The target was an HTH AsnC-type domain-containing protein from Xanthomonadaceae, and the sequence used may represent just one domain of it. The site lay mostly on loops, flanked by a helix and a strand, and the binder was a nanobody.

Target sequence: MKALDEIDRKLIALLQDDARMPVSTLAKRVELSRSAVQERLARLEAGGVISQYTVRLGKTDSSVQAWLMINHAEGFTCDDVIDLLRSLPAIRLCHSLAGDVDLLALVESPSPAGLADVRERILLHRSVASVTTAVVLRTLFDRS

Starting nanobody: EVQLVESGGGLVQAGGSLRLSCVASGITISNDKLAWYRQPPGNERDWVATILHGGTEYADSVKGRFTVSRDNAKNTLYLQMNSLEPEDTATYYCWDQTRKIWGQGTLVTVSS

Computed backbone of the complex, before any changes:
Amino acid sequence: MKALDEIDRKLIALLQDDARMPVSTLAKRVELSRSAVQERLARLEAGGVISQYTVRLGKTDSSVQAWLMINHAEGFTCDDVIDLLRSLPAIRLCHSLAGDVDLLALVESPSPAGLADVRERILLHRSVASVTTAVVLRTLFDRS
Amino acid sequence: EVQLVESGGGLVQAGGSLRLSCVASGITISNDKLAWYRQPPGNERDWVATILHGGTEYADSVKGRFTVSRDNAKNTLYLQMNSLEPEDTATYYCWDQTRKIWGQGTLVTVSS
């Protein structure tokens, strides 16, 4: 199985910035033929290096974004709560952390009521000791 | 001075019903995460139900038969137990998880 070379990495970087960049432009940027670029992209896709193409949606004025800091009750771990967290589509991202906070979850909701509902469902769970909410006032930048 | 006092336990026949009460004094429990646990004779304390505001969760063994509720005006947590089975025999404790306070327990005996 071939390792990624420098041309592969450049193609990936260009597509991370603009997934709709035409193959002709990609070819020019990496100084290859269109067919050589298409061959490389097919390999990257088939090998799972490029796993999917997706879109990032614009924000609405009424939407709410918040980080939830979650601590486990005594004797519990993330395994006890992960099924609940996975079932809540408003949770966009969840990390298990080292340190004083056990889990960090990003919640996006169309409304403050939706955020409150997610928070309360998590806090209700028997394995959860506490949930601290940090509401995002604005996003200064985002390179994800 | 701060305490939780359970009541309403007793002897009941299988298929019967009981309502347990847990009255709080020295604190206001209206915003607390509250739970019922039970300890069968000779066994460990098992979780039964949890309430936080209007949300409730139940152990699989009691779903559909038990209902946890709260009356904030009376500073009281309730457990309505229906369709009781002999395996429900236990000492029932209320637990304020927010403040980490246990009640003293009330014995429920379900005879066959």

Every structure and binding effect described here was inferred by computation, not observed in an experiment. Residues are numbered sequentially along each chain, not by an antibody scheme.

On the target, helical Leu123 led into a loop carrying Leu124, His125, Arg126 and Val128, followed by Ala129 in a strand. Another loop held Ala73, Glu74 and Phe76. In the starting binder, Lys33 of CDR1 hydrogen-bonded to the backbone of target Leu123, His125 and Val128 and lay against both leucines. From CDR2, Thr50, Leu52 and Glu57 gathered around target Leu124, while His53 hydrogen-bonded to target Glu120. Framework Trp47 rested on target Arg126, and Gln97 of CDR3 hydrogen-bonded to the backbone of target Val128.

Trial 1 made the substitution L52W, enlarging the CDR2 leucine that sat against target Leu123 and Leu124. This was predicted to diminish binding, and the starting design was kept. The variant could not be placed reliably on the target, so it is only an inference that the indole was too bulky for this spot.

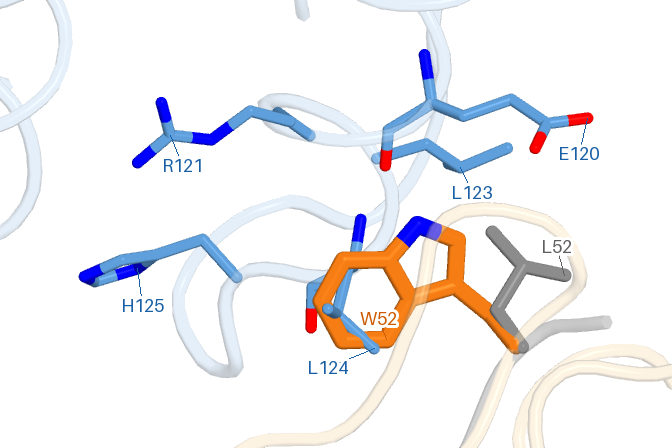
L52W near target Glu120, Leu123, Leu124 and His125, with the old side chain in gray, the new one in orange and target residues in blue. In every panel, a dashed line is a polar contact in that particular model; the text follows the consensus of the predictions, so the two can differ.

Trial 2 introduced W95R in CDR3, where the tryptophan had no steady contact with the target. The substitution was predicted to boost binding and gave the best design so far. Arg95 made no steady contact either, but the nanobody shifted. Framework Tyr37 now lay against target Glu74 and hydrogen-bonded to its backbone, and Trp47 reached target Phe76. In exchange, Lys33 and Thr50 came off target Leu124, and His53 lost its hydrogen bond to target Glu120. The benefit was probably indirect, arising from a pose that engaged a second target loop.

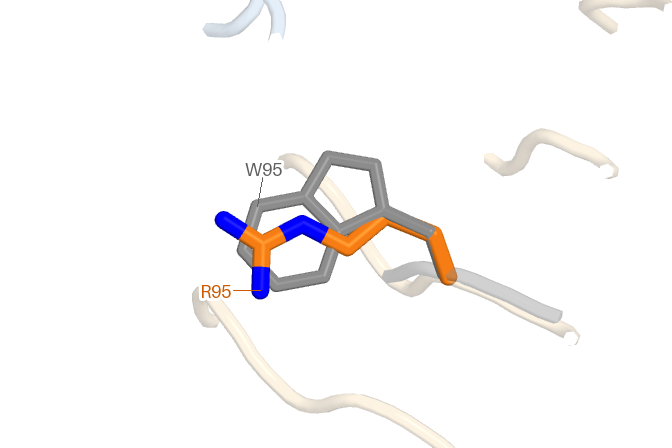
W95R in CDR3, with no target residue near enough to be drawn.

Trial 3 tested K33M. The binder's lysine hydrogen-bonded to the backbone of target Leu123, His125 and Val128 and now leaned on Val128 and Ala129. Methionine was predicted to diminish binding sharply and was dropped. No dependable pose emerged, but the chemistry suggests a reason: lysine's ammonium group can donate hydrogen bonds to several backbone carbonyls at once, whereas methionine's side chain, though similar in length, can donate none.

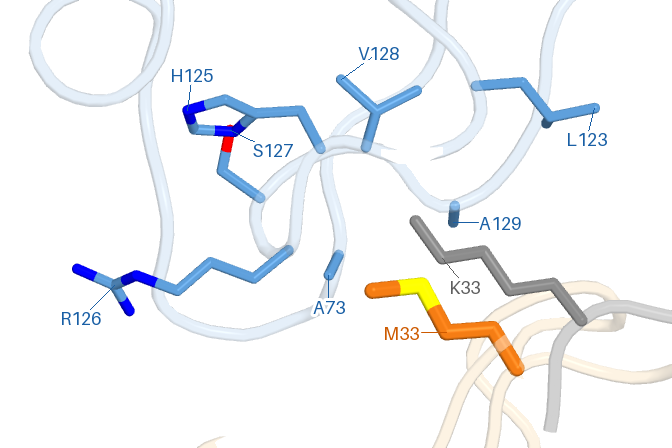
K33M beside target Leu123, His125, Val128 and Ala129.

Trial 4 combined L52P/E57I/Q97K/K100E. Leu52 had touched the target's leucine pair, Glu57 its Arg126 and Gln97 its Ala129, while Lys100 only grazed target Asn71 and Asp100. Together the substitutions were predicted to diminish binding greatly, and none was kept. The variant's placement was uncertain. Proline may have distorted CDR2, but no single change could be blamed.

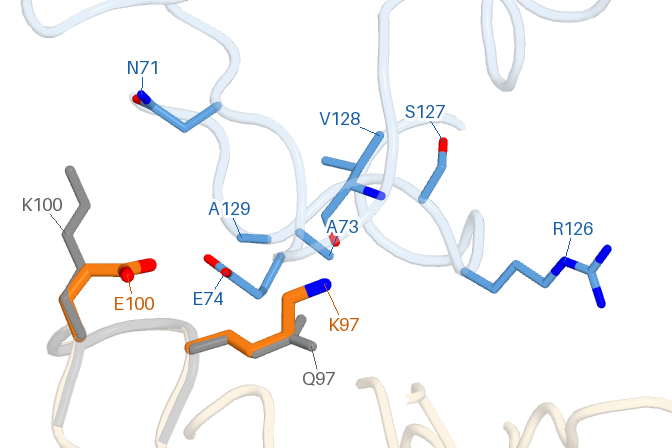
Q97K and K100E, with target Asn71, Ala73, Glu74 and Ala129 among the residues shown.

In trial 5, L52V shortened the binder side chain lying on target Leu123 and Leu124. Binding was predicted to diminish steeply, so leucine stayed. There was no trustworthy pose to inspect. Since tryptophan had also fared poorly, the position seemed to need leucine's shape and reach as well as its hydrophobicity.

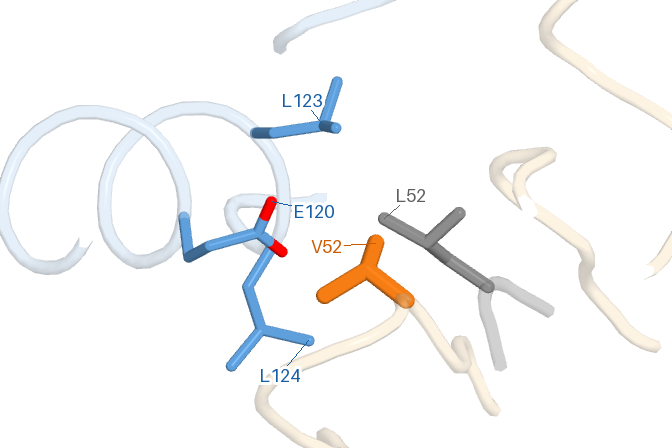
L52V next to target Glu120, Leu123 and Leu124.

Trial 6 made Q97Y in CDR3, where the glutamine rested on target Ala129. Tyrosine was predicted to boost binding, and it joined Arg95 in the best design so far. It covered both Ala73 and Ala129 of the target, and binder Arg95 now formed a salt bridge with target Glu74. Small alanines leave room for a broad ring, which plausibly filled that space and steadied CDR3 so that the charges could pair.

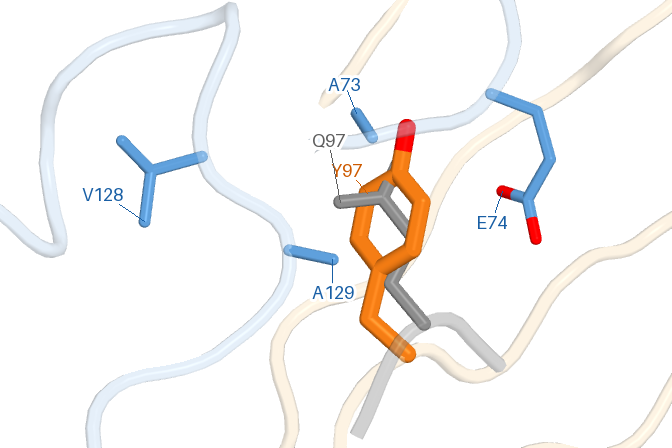
Q97Y with target Ala73, Glu74, Val128 and Ala129.

Trial 7 brought in K33R/E57D/R95F/Y97R. Lys33 had held the target backbone, Glu57 had touched target Arg126, Arg95 had paired with target Glu74, and Tyr97 had covered the two alanines. The set was predicted to diminish binding severely and was discarded. No clear binding mode was found. Phenylalanine cannot form a salt bridge, and arginine may not fit where lysine did, but these effects could not be separated.

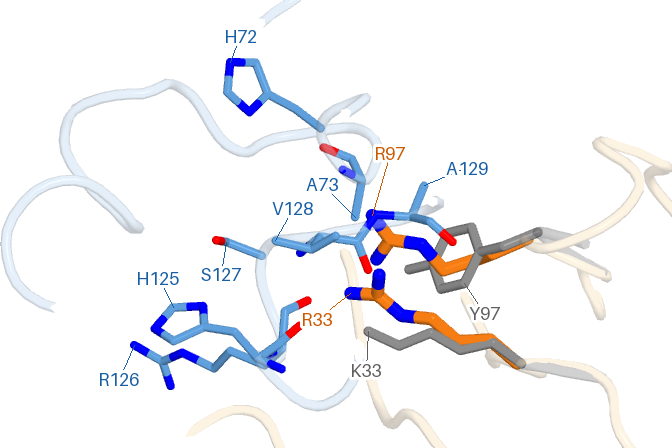
K33R and Y97R near target Ala73, His125, Val128 and Ala129.

Trial 8 tried Y58N at a CDR2 tyrosine that only brushed target Arg126. Predicted binding was essentially unchanged, and the best design so far kept its tyrosine. Asn58 had no lasting contact with the target, suggesting that this side chain contributed little.

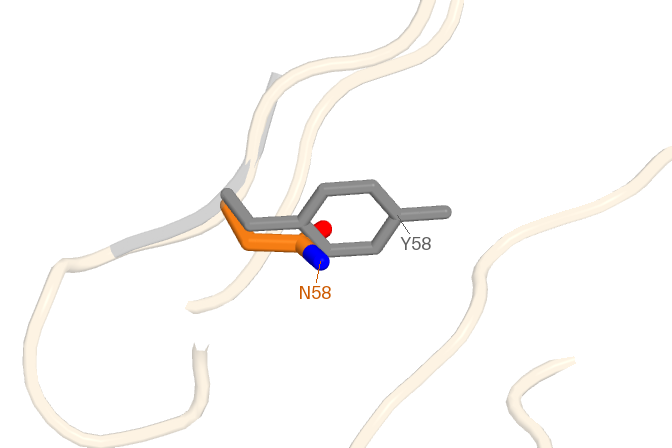
Y58N in CDR2, with no target residue close enough to show.

Trial 9 applied L52V to the design carrying Tyr97, in which Leu52 still met target Leu123 and Leu124. The substitution was predicted to diminish binding strongly and was not kept. Valine touched both leucines, but the pose moved. Binder Lys33 and Glu57 gained contact with target Leu123 and Leu124 respectively, and the Gly54 backbone hydrogen-bonded to target Glu120. Meanwhile Tyr37 lost target Glu74, and Trp47 lost target Phe76. The shorter side chain may have drawn the nanobody toward the leucines at the expense of the other loop.

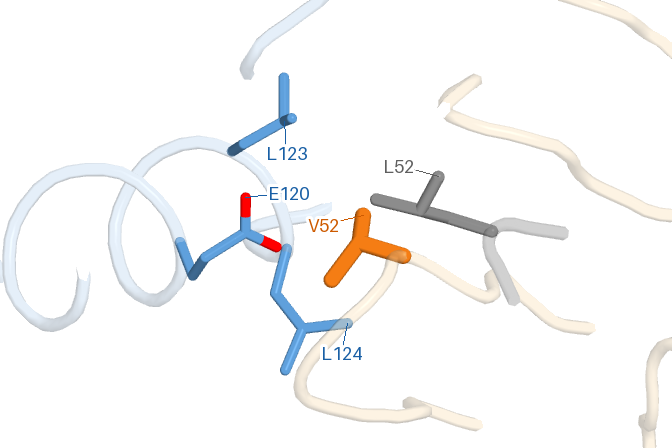
L52V shown with target Leu123, Leu124 and Glu120.

Trial 10 made Y97N, replacing the ring over target Ala73 and Ala129 with a small amide. Asparagine was predicted to diminish binding markedly, and tyrosine remained. The complex could not be modelled with confidence, although a short polar group would be an unlikely partner for two methyl side chains.

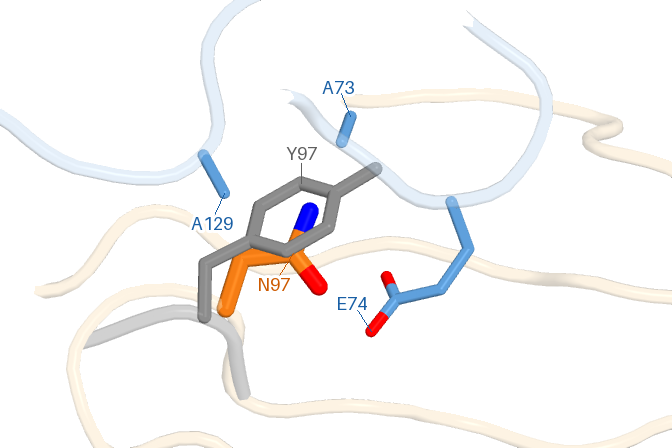
Y97N near target Ala73, Glu74 and Ala129.

In trial 11, Y97V put a small hydrophobic residue in place of the same alanine-covering ring. Binding was predicted to diminish greatly, and the variant was set aside. Val97 reached target Ala129 but not Ala73. Binder Leu52 also lost target Leu123, and the salt bridge from Arg95 to target Glu74 disappeared. Valine was apparently too small to span the patch.

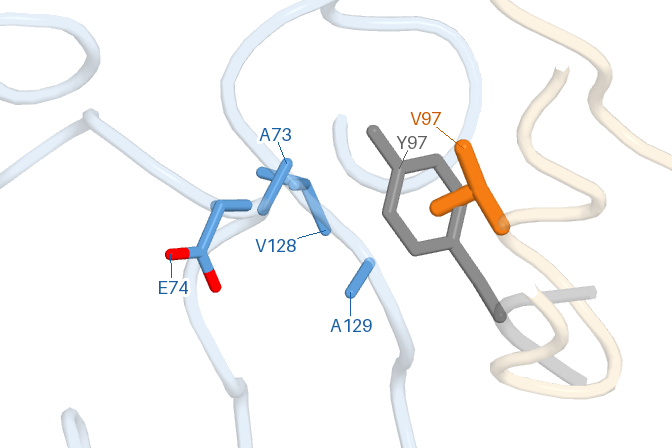
Y97V beside target Ala73, Glu74, Val128 and Ala129.

Trial 12 tested Y97T, exchanging the tyrosine on target Ala73 and Ala129 for a smaller hydroxyl-bearing residue. It was predicted to diminish binding by a wide margin and was rejected. Threonine touched both alanines, and binder Glu57 gained a salt bridge with target Arg126, yet Arg95 lost its own with target Glu74. These contacts only partly explain so large a drop. Touching the alanines may count for less than covering them broadly while supporting Arg95.

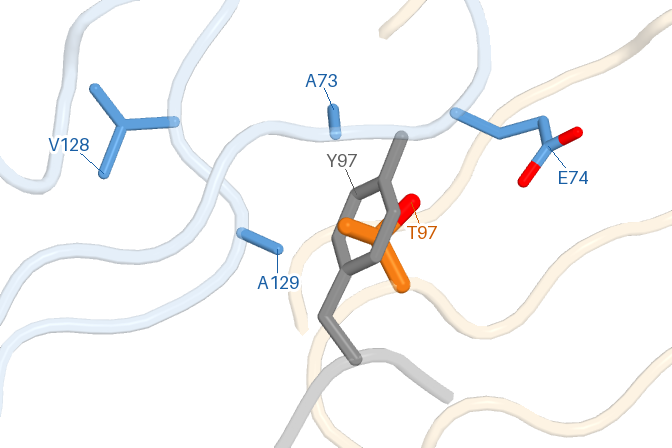
Y97T with target Ala73, Glu74, Val128 and Ala129.

Trial 13 combined G55W/E57D/T98Q/R99N. Of the old residues, only Glu57 had a steady contact, against target Arg126. The combination was predicted to boost binding, and all four substitutions entered the best design so far. In CDR2, Trp55 lay on target Leu124 and His125, Asp57 both touched target Arg126 and formed a salt bridge with it, and the Tyr58 backbone hydrogen-bonded to that arginine. In CDR3, Gln98 just skimmed target Ala129, and Asn99 had no stable contact. The added aromatic surface and charge pairing offer a likely explanation, though no substitution was tested alone.

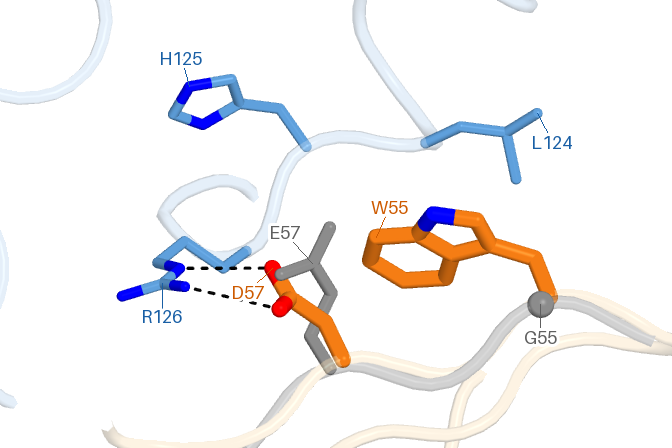
G55W and E57D alongside target Leu124, His125 and Arg126.

Trial 14 introduced D57G/Y58S/R95Y/Y97P. Asp57 and the Tyr58 backbone had held target Arg126, Arg95 had paired with target Glu74, and Tyr97 had lain over the alanines. These changes were predicted to diminish binding drastically and were not carried forward. The variant had no well-defined pose. It lacked the charges for both salt bridges as well as the ring at position 97, and any of these losses could have contributed.

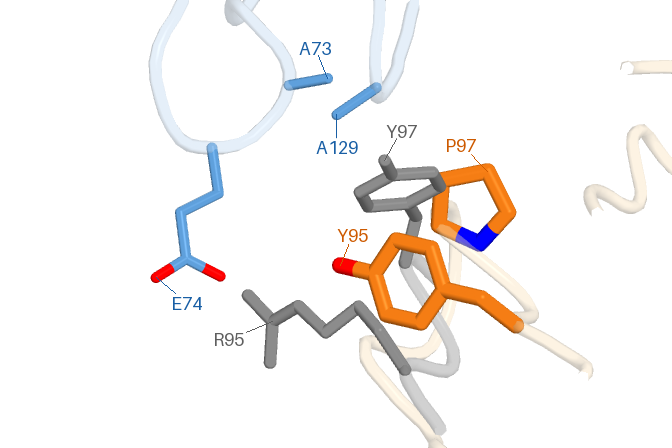
Y97P and R95Y near target Ala73, Glu74 and Ala129.

Trial 15 made D57Q, replacing the aspartate paired with target Arg126 by a longer, neutral amide. Glutamine was predicted to diminish binding, so aspartate stayed. Gln57 still touched the arginine and hydrogen-bonded to its backbone, but the salt bridge was gone. So were the Tyr58 backbone bond to that arginine and the contact of Trp55 with target His125. A short acidic side chain thus seemed to help seat this whole stretch of CDR2.

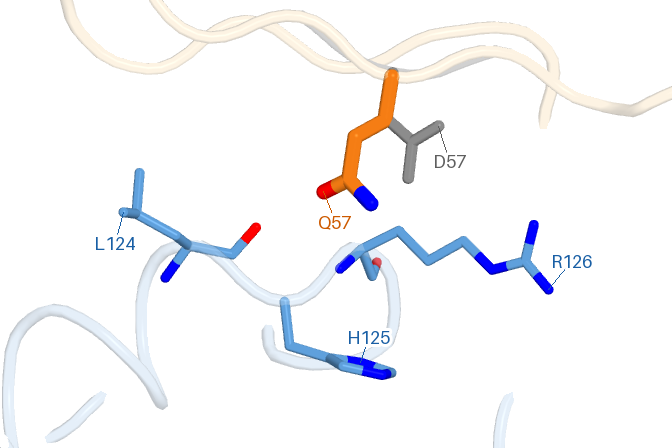
D57Q beside target Leu124, His125 and Arg126.

Trial 16 tested L52M/D57N/Y58H/Y97F. Leu52 had met the target's leucine pair, Asp57 and Tyr58 its Arg126, and Tyr97 its Ala73 and Ala129. Although chemically modest, the set was predicted to diminish binding heavily and was dropped. No reliable placement was obtained. The lost charge at position 57 or the altered shape at 52 may have mattered, so the trial did not establish whether Tyr97 needed its hydroxyl.

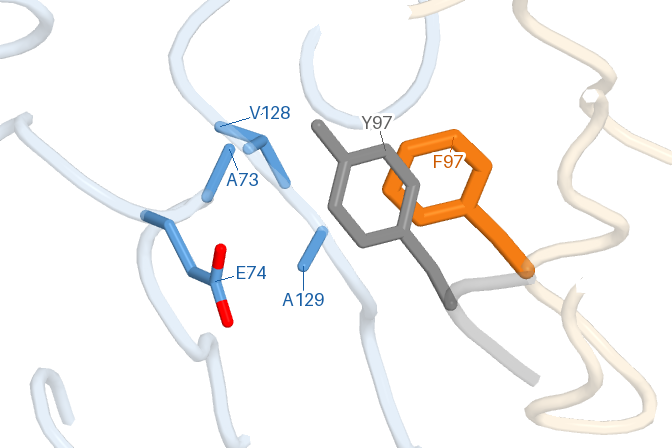
Y97F with target Ala73, Glu74, Val128 and Ala129.

Trial 17 applied Y97V to the design carrying Trp55 and Asp57, where the tyrosine still spanned target Ala73 and Ala129. Valine was predicted to diminish binding sharply and was not adopted. It touched only Ala129, while Arg95 lost its salt bridge to target Glu74 and Trp55 slipped off target His125. The added CDR2 contacts apparently could not make up for the missing ring.

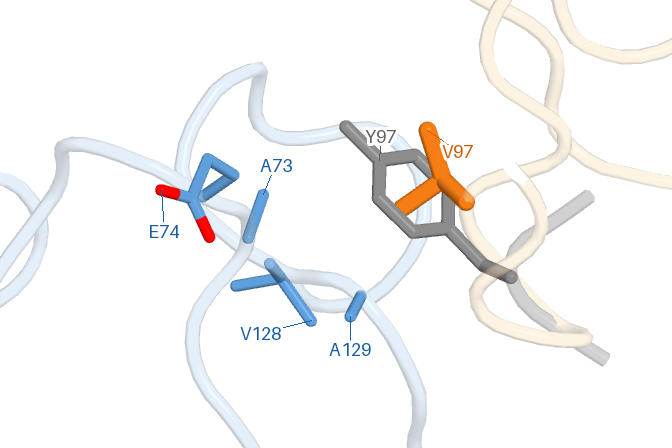
Y97V shown near target Ala73, Glu74, Val128 and Ala129.

The best design overall came from trial 13 and carried G55W/E57D/W95R/Q97Y/T98Q/R99N. Relative to the start, these substitutions were together predicted to boost binding greatly, and the interface was modelled with confidence.

Final nanobody: EVQLVESGGGLVQAGGSLRLSCVASGITISNDKLAWYRQPPGNERDWVATILHGWTDYADSVKGRFTVSRDNAKNTLYLQMNSLEPEDTATYYCRDYQNKIWGQGTLVTVSS

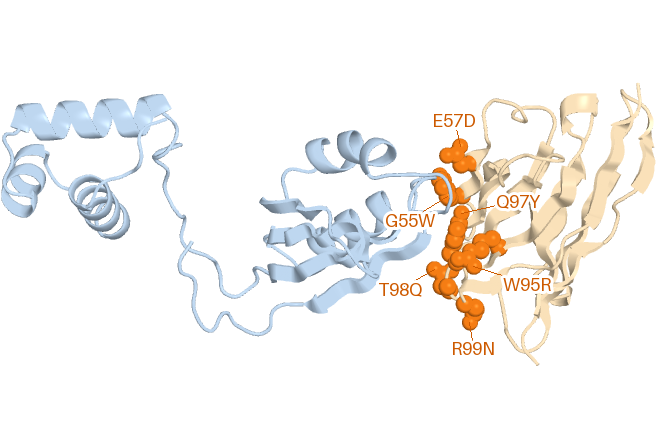
The whole final complex, with the target in pale blue, the binder in pale orange and side chains that differ from the start as orange spheres.

For this target, the predictions favored a binder that engaged both loops of the site. Along the target's stretch from Leu123 to Val128, they favored lysine at binder position 33 to hydrogen-bond to the backbone, leucine at 52 against the leucine pair, and aspartate at 57 to pair with Arg126. Tryptophan at 55 added cover over target Leu124 and His125, although its own contribution was never isolated. Position 58 acted through its backbone and had earlier tolerated asparagine.

Toward the other loop, the predictions favored tyrosine at binder position 97 across target Ala73 and Ala129, and arginine at 95 opposite target Glu74. The framework took part too, with Tyr37 and Trp102 on target Glu74 and Trp47 on target Phe76 and Arg126. The changes to avoid, by these predictions, were removing the hydrogen-bond donor at 33, making 52 bulkier or shorter, neutralizing 57, and shrinking 97 to a small side chain, whether polar or hydrophobic.